A phenylalanine, ringed by binder side chains, marks this site on a Rieske 2Fe-2S domain-containing protein from Sulfolobaceae. The binder is a 118-residue nanobody. Every structure and outcome here is computed, and none comes from a laboratory measurement.

Target: MPLRVRKSDIKVGEKKVFKDGEKEILVIYLGGNKFIAVNNKCPHLGCKLDKTGVIIREELICQCHFTHFSLSTGEPRKGATKKQLIIYKVNDKGDEIEVET

Starting binder: QVQLQESGGGLVQAGGSLRLSCAASAALSRILIVGWYRQAPGKERAAAAAATGGGTTFAADSVKGRFTISRDNAKNTVYLQMNSLKPEDTAVYYCAALLRRDPDNTYWGQGTQVTVSS

Predicted structure:
Amino acid sequence: MPLRVRKSDIKVGEKKVFKDGEKEILVIYLGGNKFIAVNNKCPHLGCKLDKTGVIIREELICQCHFTHFSLSTGEPRKGATKKQLIIYKVNDKGDEIEVET
Amino acid sequence: QVQLQESGGGLVQAGGSLRLSCAASAALSRILIVGWYRQAPGKERAAAAAATGGGTTFAADSVKGRFTISRDNAKNTVYLQMNSLKPEDTAVYYCAALLRRDPDNTYWGQGTQVTVSS
Repeated sequence: MPLRVRKSDIKVGEKKVFKDGEKEILVIYLGGNKFIAVNNKCPHLGCKLDKTGVIIREELICQCHFTHFSLSTGEPRKGATKKQLIIYKVNDKGDEIEVET
Repeated sequence: QVQLQESGGGLVQAGGSLRLSCAASAALSRILIVGWYRQAPGKERAAAAAATGGGTTFAADSVKGRFTISRDNAKNTVYLQMNSLKPEDTAVYYCAALLRRDPDNTYWGQGTQVTVSS
């Protein structure tokens, strides 16, 4: 079953973690009905991005090693790793989003 | 551009405490991320604790409950309170920052040695 998240559970500019079995999914609301879902583990050394992540412009920066990830592609632009951040597909279901894990 | 200067390192016995200071040449309100990073011999530099300009803090699992980051905006200074120190905490500790208007550049201090003897 795909993960379902109520849009009202996340404010503009906020990121929140949701559990899907063993996975932790970080959901980010950028405003304007734009939601991004990523793996909550930083691909470098596994830092939890709900705690270490900072959103600026269209990047998520992990504070552990200052790795900058593109929120559109997951590609690391700067920092300690060449590993890509996993981004999940998000479907708009009206009052909820559906995250395809 | 910002200059960062660490102080407060030294030799301490296991179980002891130290407080590190990081003086910034610019107002802390300009900082997006500021934190303390450590490098032990033969290891890569890694976060010990960090804070956003909004005040959200984090600490690495290895130091959680023992290390606390704080700031004094009037003095443009960031602190790391290190309690219950262990020999594994021996490292050079660096202050680092990203600025809000230039997040692509990381600014580093010169480092301060912390040595924890058993």

Numbering runs sequentially along each chain, not by an antibody scheme. The phenylalanine is target F66, initially met by binder I33, Y37, A96, L98, T106 and W108. Target V54, I56 and I61 add more hydrophobic surface. Each trial edits the working design, the best so far, which changes only when a variant improves on it.

Does F58Q+T106M make the binder less effective in the model?

Prediction: Yes, far less effective. Binder F58 in CDR2 rests against target T52 and C64, and binder T106 in CDR3 against target F66. The variant cannot be placed reliably. Losing the aromatic ring may matter, but the two edits cannot be judged separately.

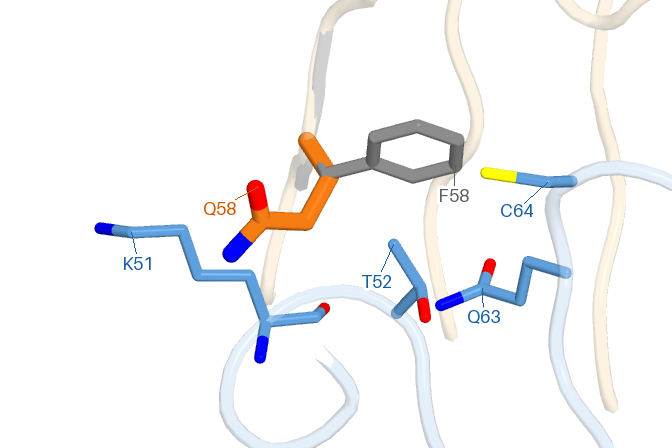
F58Q is overlaid on the earlier pose near target K51, T52, Q63 and C64, with the old side chain gray, the new one orange and target residues blue. Only one of the repeated predictions is pictured each time, with dashes for its possible hydrogen bonds; the description keeps to bonds found in a majority of the models.

Is predicted binding impaired by P103V?

Prediction: No, it is roughly preserved. The CDR3 proline touches target I56 and R57, whereas valine only grazes target H68. The proline's contacts therefore seem dispensable, but without a gain P103 stays.

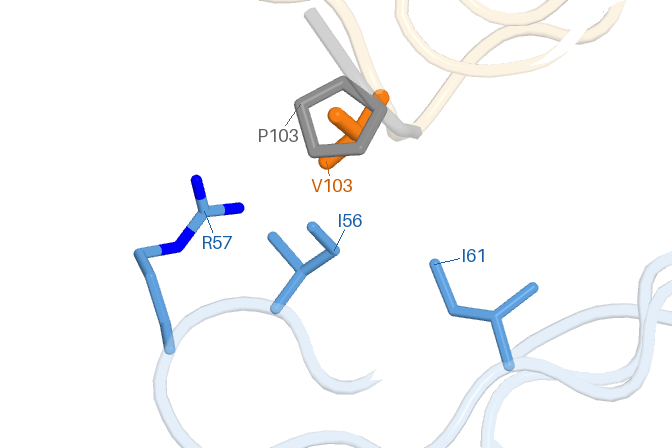
P103V is shown with target I56, R57 and I61.

Is L98V a gain, a loss or neutral for modelled binding?

Prediction: A large loss. In CDR3, leucine lies against target I61 and F66; with valine, no dependable binding arrangement emerges. One carbon shorter, valine probably cannot span this hydrophobic patch.

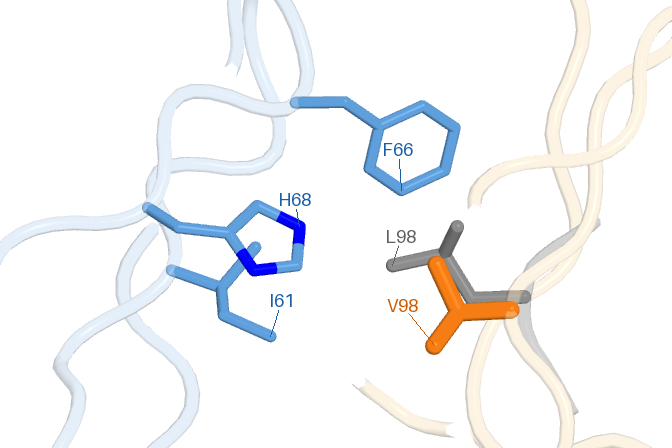
L98V is shown with target I61, F66 and H68.

Would D104K be worth keeping?

Prediction: No, expected binding declines. The CDR3 aspartate sits near the like-charged target E59, but also touches target K78 and shares a backbone hydrogen bond with it. Lysine leaves the binder's placement uncertain, perhaps because it trades repulsion from E59 for repulsion from K78.

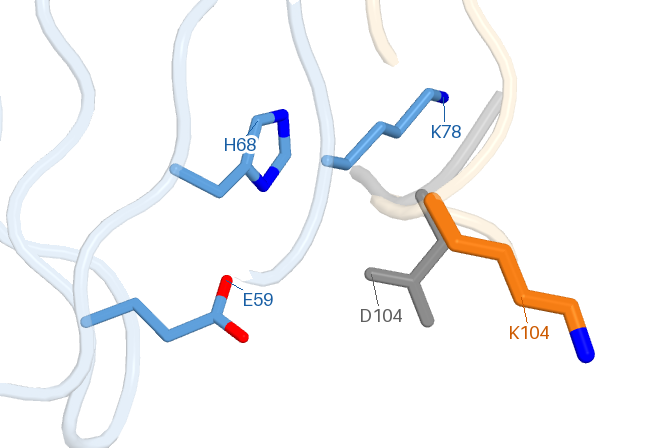
D104K is shown with target E59, H68 and K78.

How does A51L+F58Y affect computed affinity?

Prediction: There is no discernible effect. In CDR2, leucine brushes target Q63 as lightly as alanine does, and tyrosine keeps the contacts with target T52 and C64. Retaining an aromatic ring seems to preserve the fit. Neither edit is carried forward.

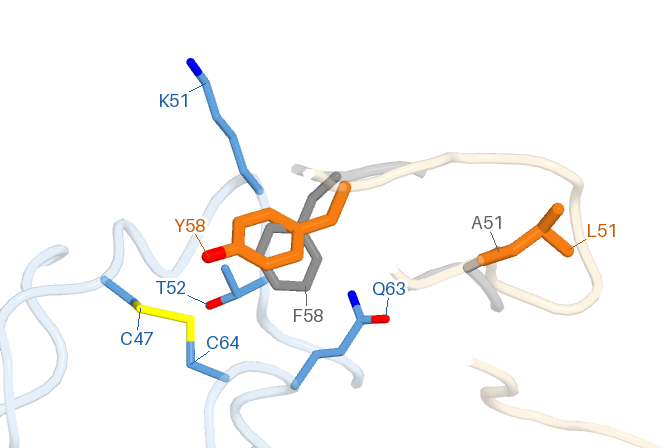
A51L+F58Y is shown with target K51, T52, Q63 and C64.

Does T106E make the binder less effective in the model?

Prediction: No, more effective. Glutamate maintains this CDR3 position's contact with target F66, while binder D104 gains a salt bridge to target R77. The benefit may be indirect, with a more acidic loop settling better beside basic target residues. T106E joins the working design.

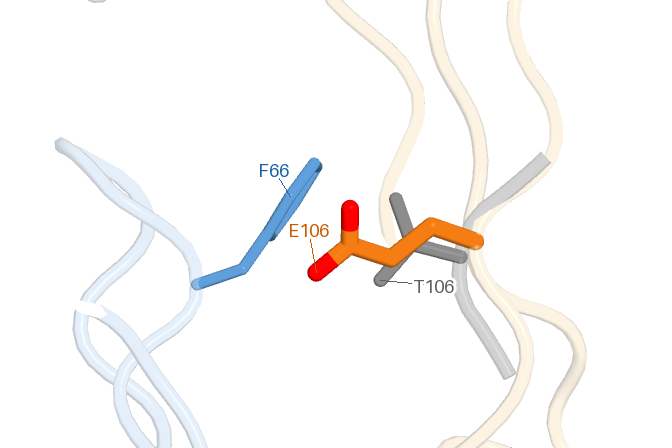
T106E is shown with target F66.

Is predicted binding impaired by P103F?

Prediction: Yes, impaired. In the working design, proline touches target I56. Phenylalanine reaches target R57 too, but binder I33 loses its contact with target I61. Since valine is tolerated here, the ring's bulk is a likelier cause than the removal of proline.

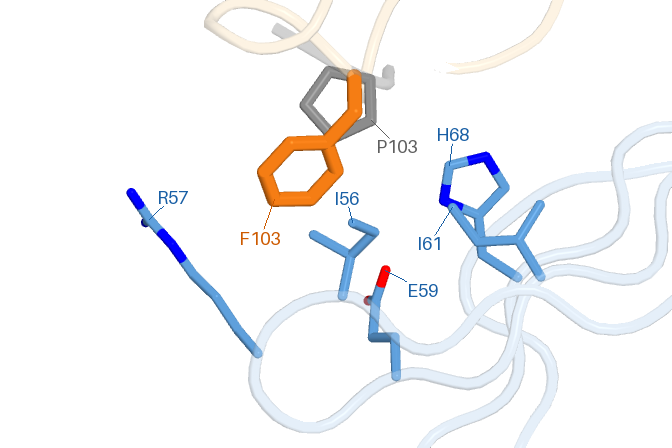
P103F is shown with target I56, R57 and I61.

Is I33F a gain, a loss or neutral for modelled binding?

Prediction: A loss. Either side chain at this CDR1 position meets target V54, I61, Q63 and F66, but the backbone hydrogen bond between binder framework A47 and target C64 disappears. The larger ring may subtly alter how the binder sits.

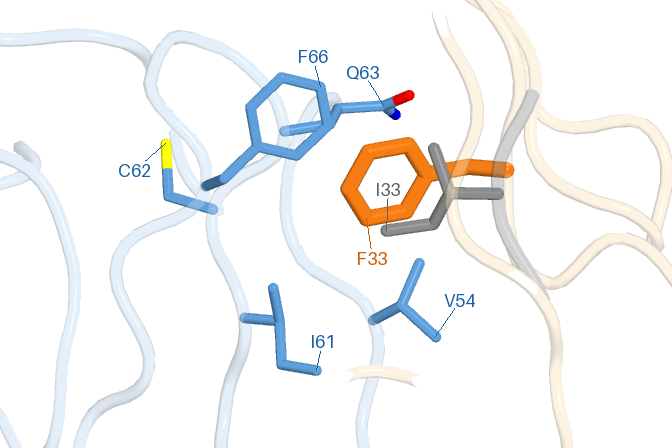
I33F is shown with target V54, I61, Q63 and F66.

Would I33L be worth keeping?

Prediction: No, expected binding declines. Leucine retains target V54 and Q63 but lets go of I61 and F66. Binder L32, F58 and L98 also lose contact with target V54, Q63 and I61, respectively. Leucine matches isoleucine in size but branches farther from the backbone, so shape is probably responsible.

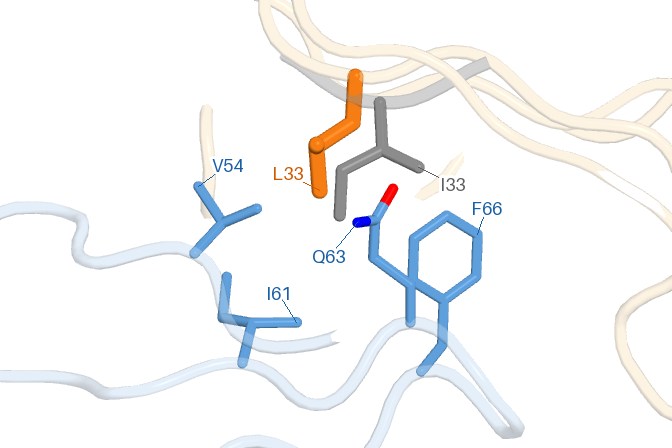
I33L is shown with target V54, I61, Q63 and F66.

How does A50V affect computed affinity?

Prediction: It decreases. This CDR2 position still touches target Q63, but binder F58 no longer does. Binder I33 also parts from target I61, and binder A47 loses its hydrogen bond to target C64. Valine's extra bulk may crowd its neighbours.

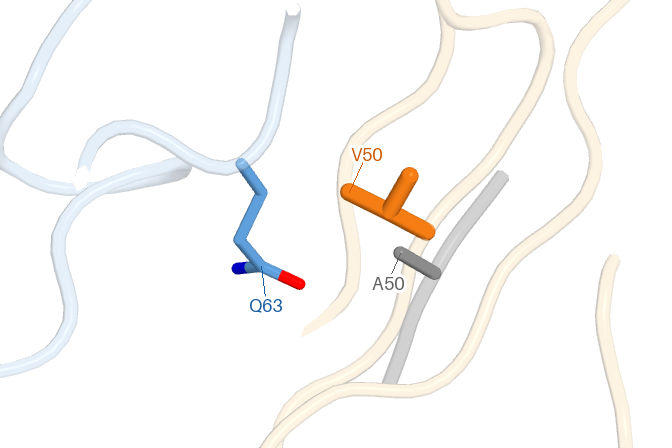
A50V is shown with target Q63.

Does I33T make the binder less effective in the model?

Prediction: No, more effective. Threonine keeps target V54 and Q63 while giving up I61 and F66. Binder F58 now reaches target K51, and binder R100 gains a backbone hydrogen bond to target R57. Binder K64 no longer sits near the like-charged target K51, though binder A47 loses its hydrogen bond.

Thus neither that bond nor position 33's contacts with target I61 and F66 seem essential. Threonine is compact and branches close to the backbone like isoleucine, which may suit this spot better than leucine or phenylalanine. I33T joins the working design.

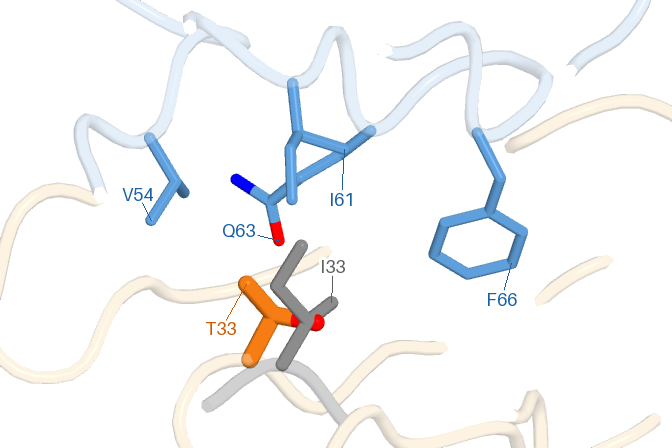
I33T is shown with target V54, I61, Q63 and F66.

Is predicted binding impaired by A51G+F58W?

Prediction: Not at all; it is enhanced. Tryptophan covers target K51, T52, Q63 and C64, as phenylalanine does, and adds a hydrogen bond to Q63. Glycine, like alanine, only skims Q63, and binder K64 is again near target K51. The broad ring with its NH donor could help, as could glycine's backbone freedom, but the credit belongs to the pair. Both join the working design.

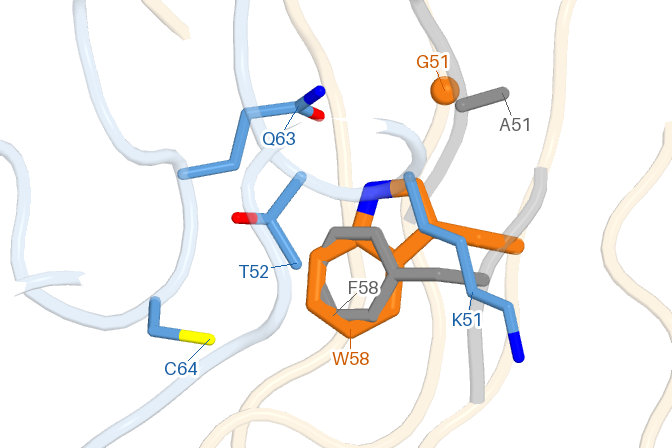
A51G+F58W is shown with target K51, T52, Q63 and C64.

Is L32R+L98F a gain, a loss or neutral for modelled binding?

Prediction: A large loss. Binder L32 in CDR1 covers target V54 and I56, and binder L98 covers target I61 and F66. The variant has no trustworthy placement. A charge on hydrophobic surface, an oversized ring, or both could be responsible.

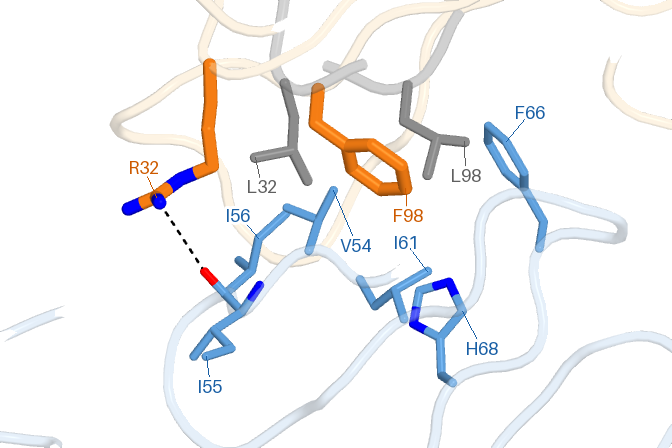
L32R+L98F is shown with target V54, I56, I61 and F66.

Would W58E be worth keeping?

Prediction: No, expected binding declines. Glutamate makes no lasting target contact, so tryptophan's packing and hydrogen bond vanish. The binder shifts: its T33 and A50 gain interactions with target Q63, while its A96 leaves target F66. The ring appears to help hold the binder's orientation.

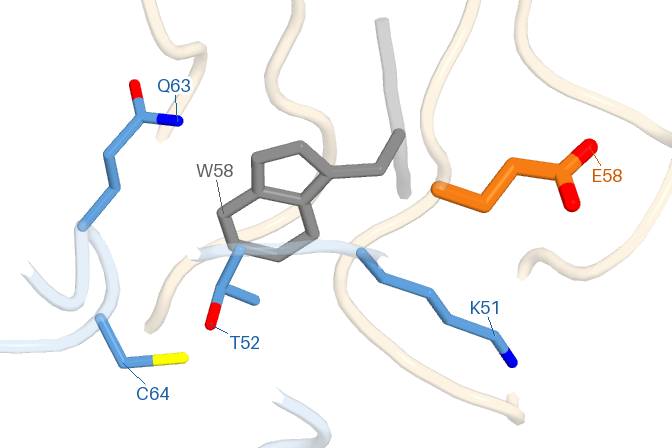
W58E is shown with target K51, T52, Q63 and C64.

How does D104I affect computed affinity?

Prediction: It decreases. Isoleucine preserves the contact and backbone hydrogen bond with target K78 but cannot form the salt bridge to target R77. A new bridge from binder E106 to target K78 does not make up the difference. Together with D104K, this suggests a preference for negative charge here.

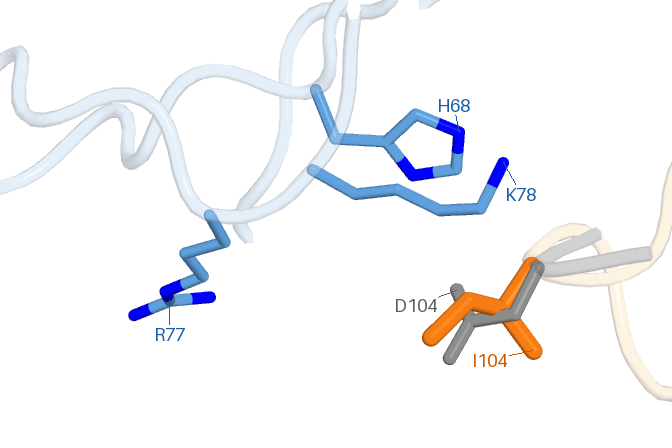
D104I is shown with target H68, R77 and K78.

Does G51A+E106D make the binder less effective in the model?

Prediction: Yes, far less effective. Alanine still only grazes target Q63, while aspartate keeps target F66 and adds a hydrogen bond to target H68 and a salt bridge to target K78. Binder P103 gains contact with target R57. However, binder W58 loses its hydrogen bond to Q63, and binder D104 its packing against K78. These mixed changes do not explain so large a drop, and neither edit can be blamed alone.

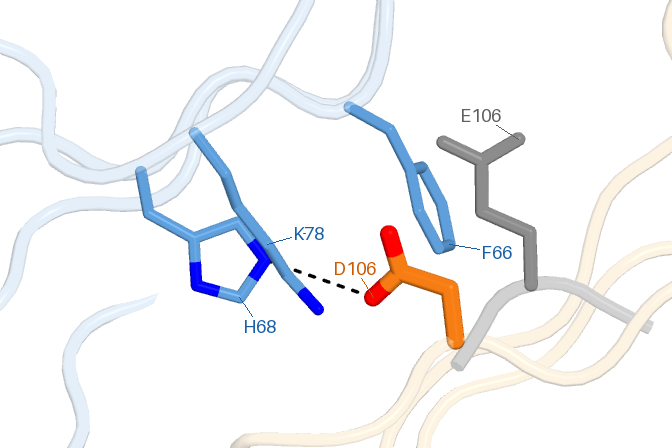
E106D is shown with target F66, H68 and K78.

The best design overall carries I33T+A51G+F58W+T106E. It is predicted to bind far better than the start, with a confidently modelled interface.

Final binder: QVQLQESGGGLVQAGGSLRLSCAASAALSRILTVGWYRQAPGKERAAAAAGTGGGTTWAADSVKGRFTISRDNAKNTVYLQMNSLKPEDTAVYYCAALLRRDPDNEYWGQGTQVTVSS

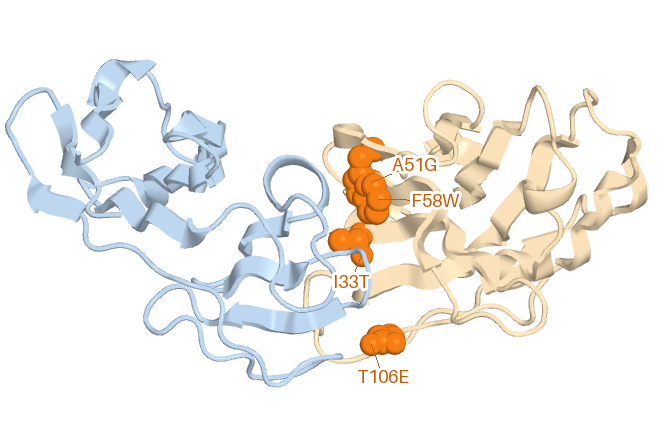
The final complex shows the target in pale blue and the binder in pale orange, with side chains that differ from the start as orange spheres.

For this target, the predictions favor a closely fitted hydrophobic centre. Binder L32 covers target V54 and I56, and binder L98 spans target I61 and F66, with binder Y37, A96, E106 and W108 also gathered around F66. Beside target Q63, they favor a compact threonine at binder position 33, a small alanine at 50 and an aromatic ring at 58, best as tryptophan paired with glycine at 51. Toward target R77 and K78, they favor acidic CDR3 side chains: aspartate at 104 and glutamate at 106.

The predictions argue against shortening binder L98, putting leucine or phenylalanine at 33, valine at 50 or phenylalanine at 103, and removing the ring at 58 or the negative charge at 104. The pairs F58Q+T106M, L32R+L98F and G51A+E106D fare especially poorly. Extra contacts at one position are no guarantee of a predicted gain, so judge each edit across the whole interface.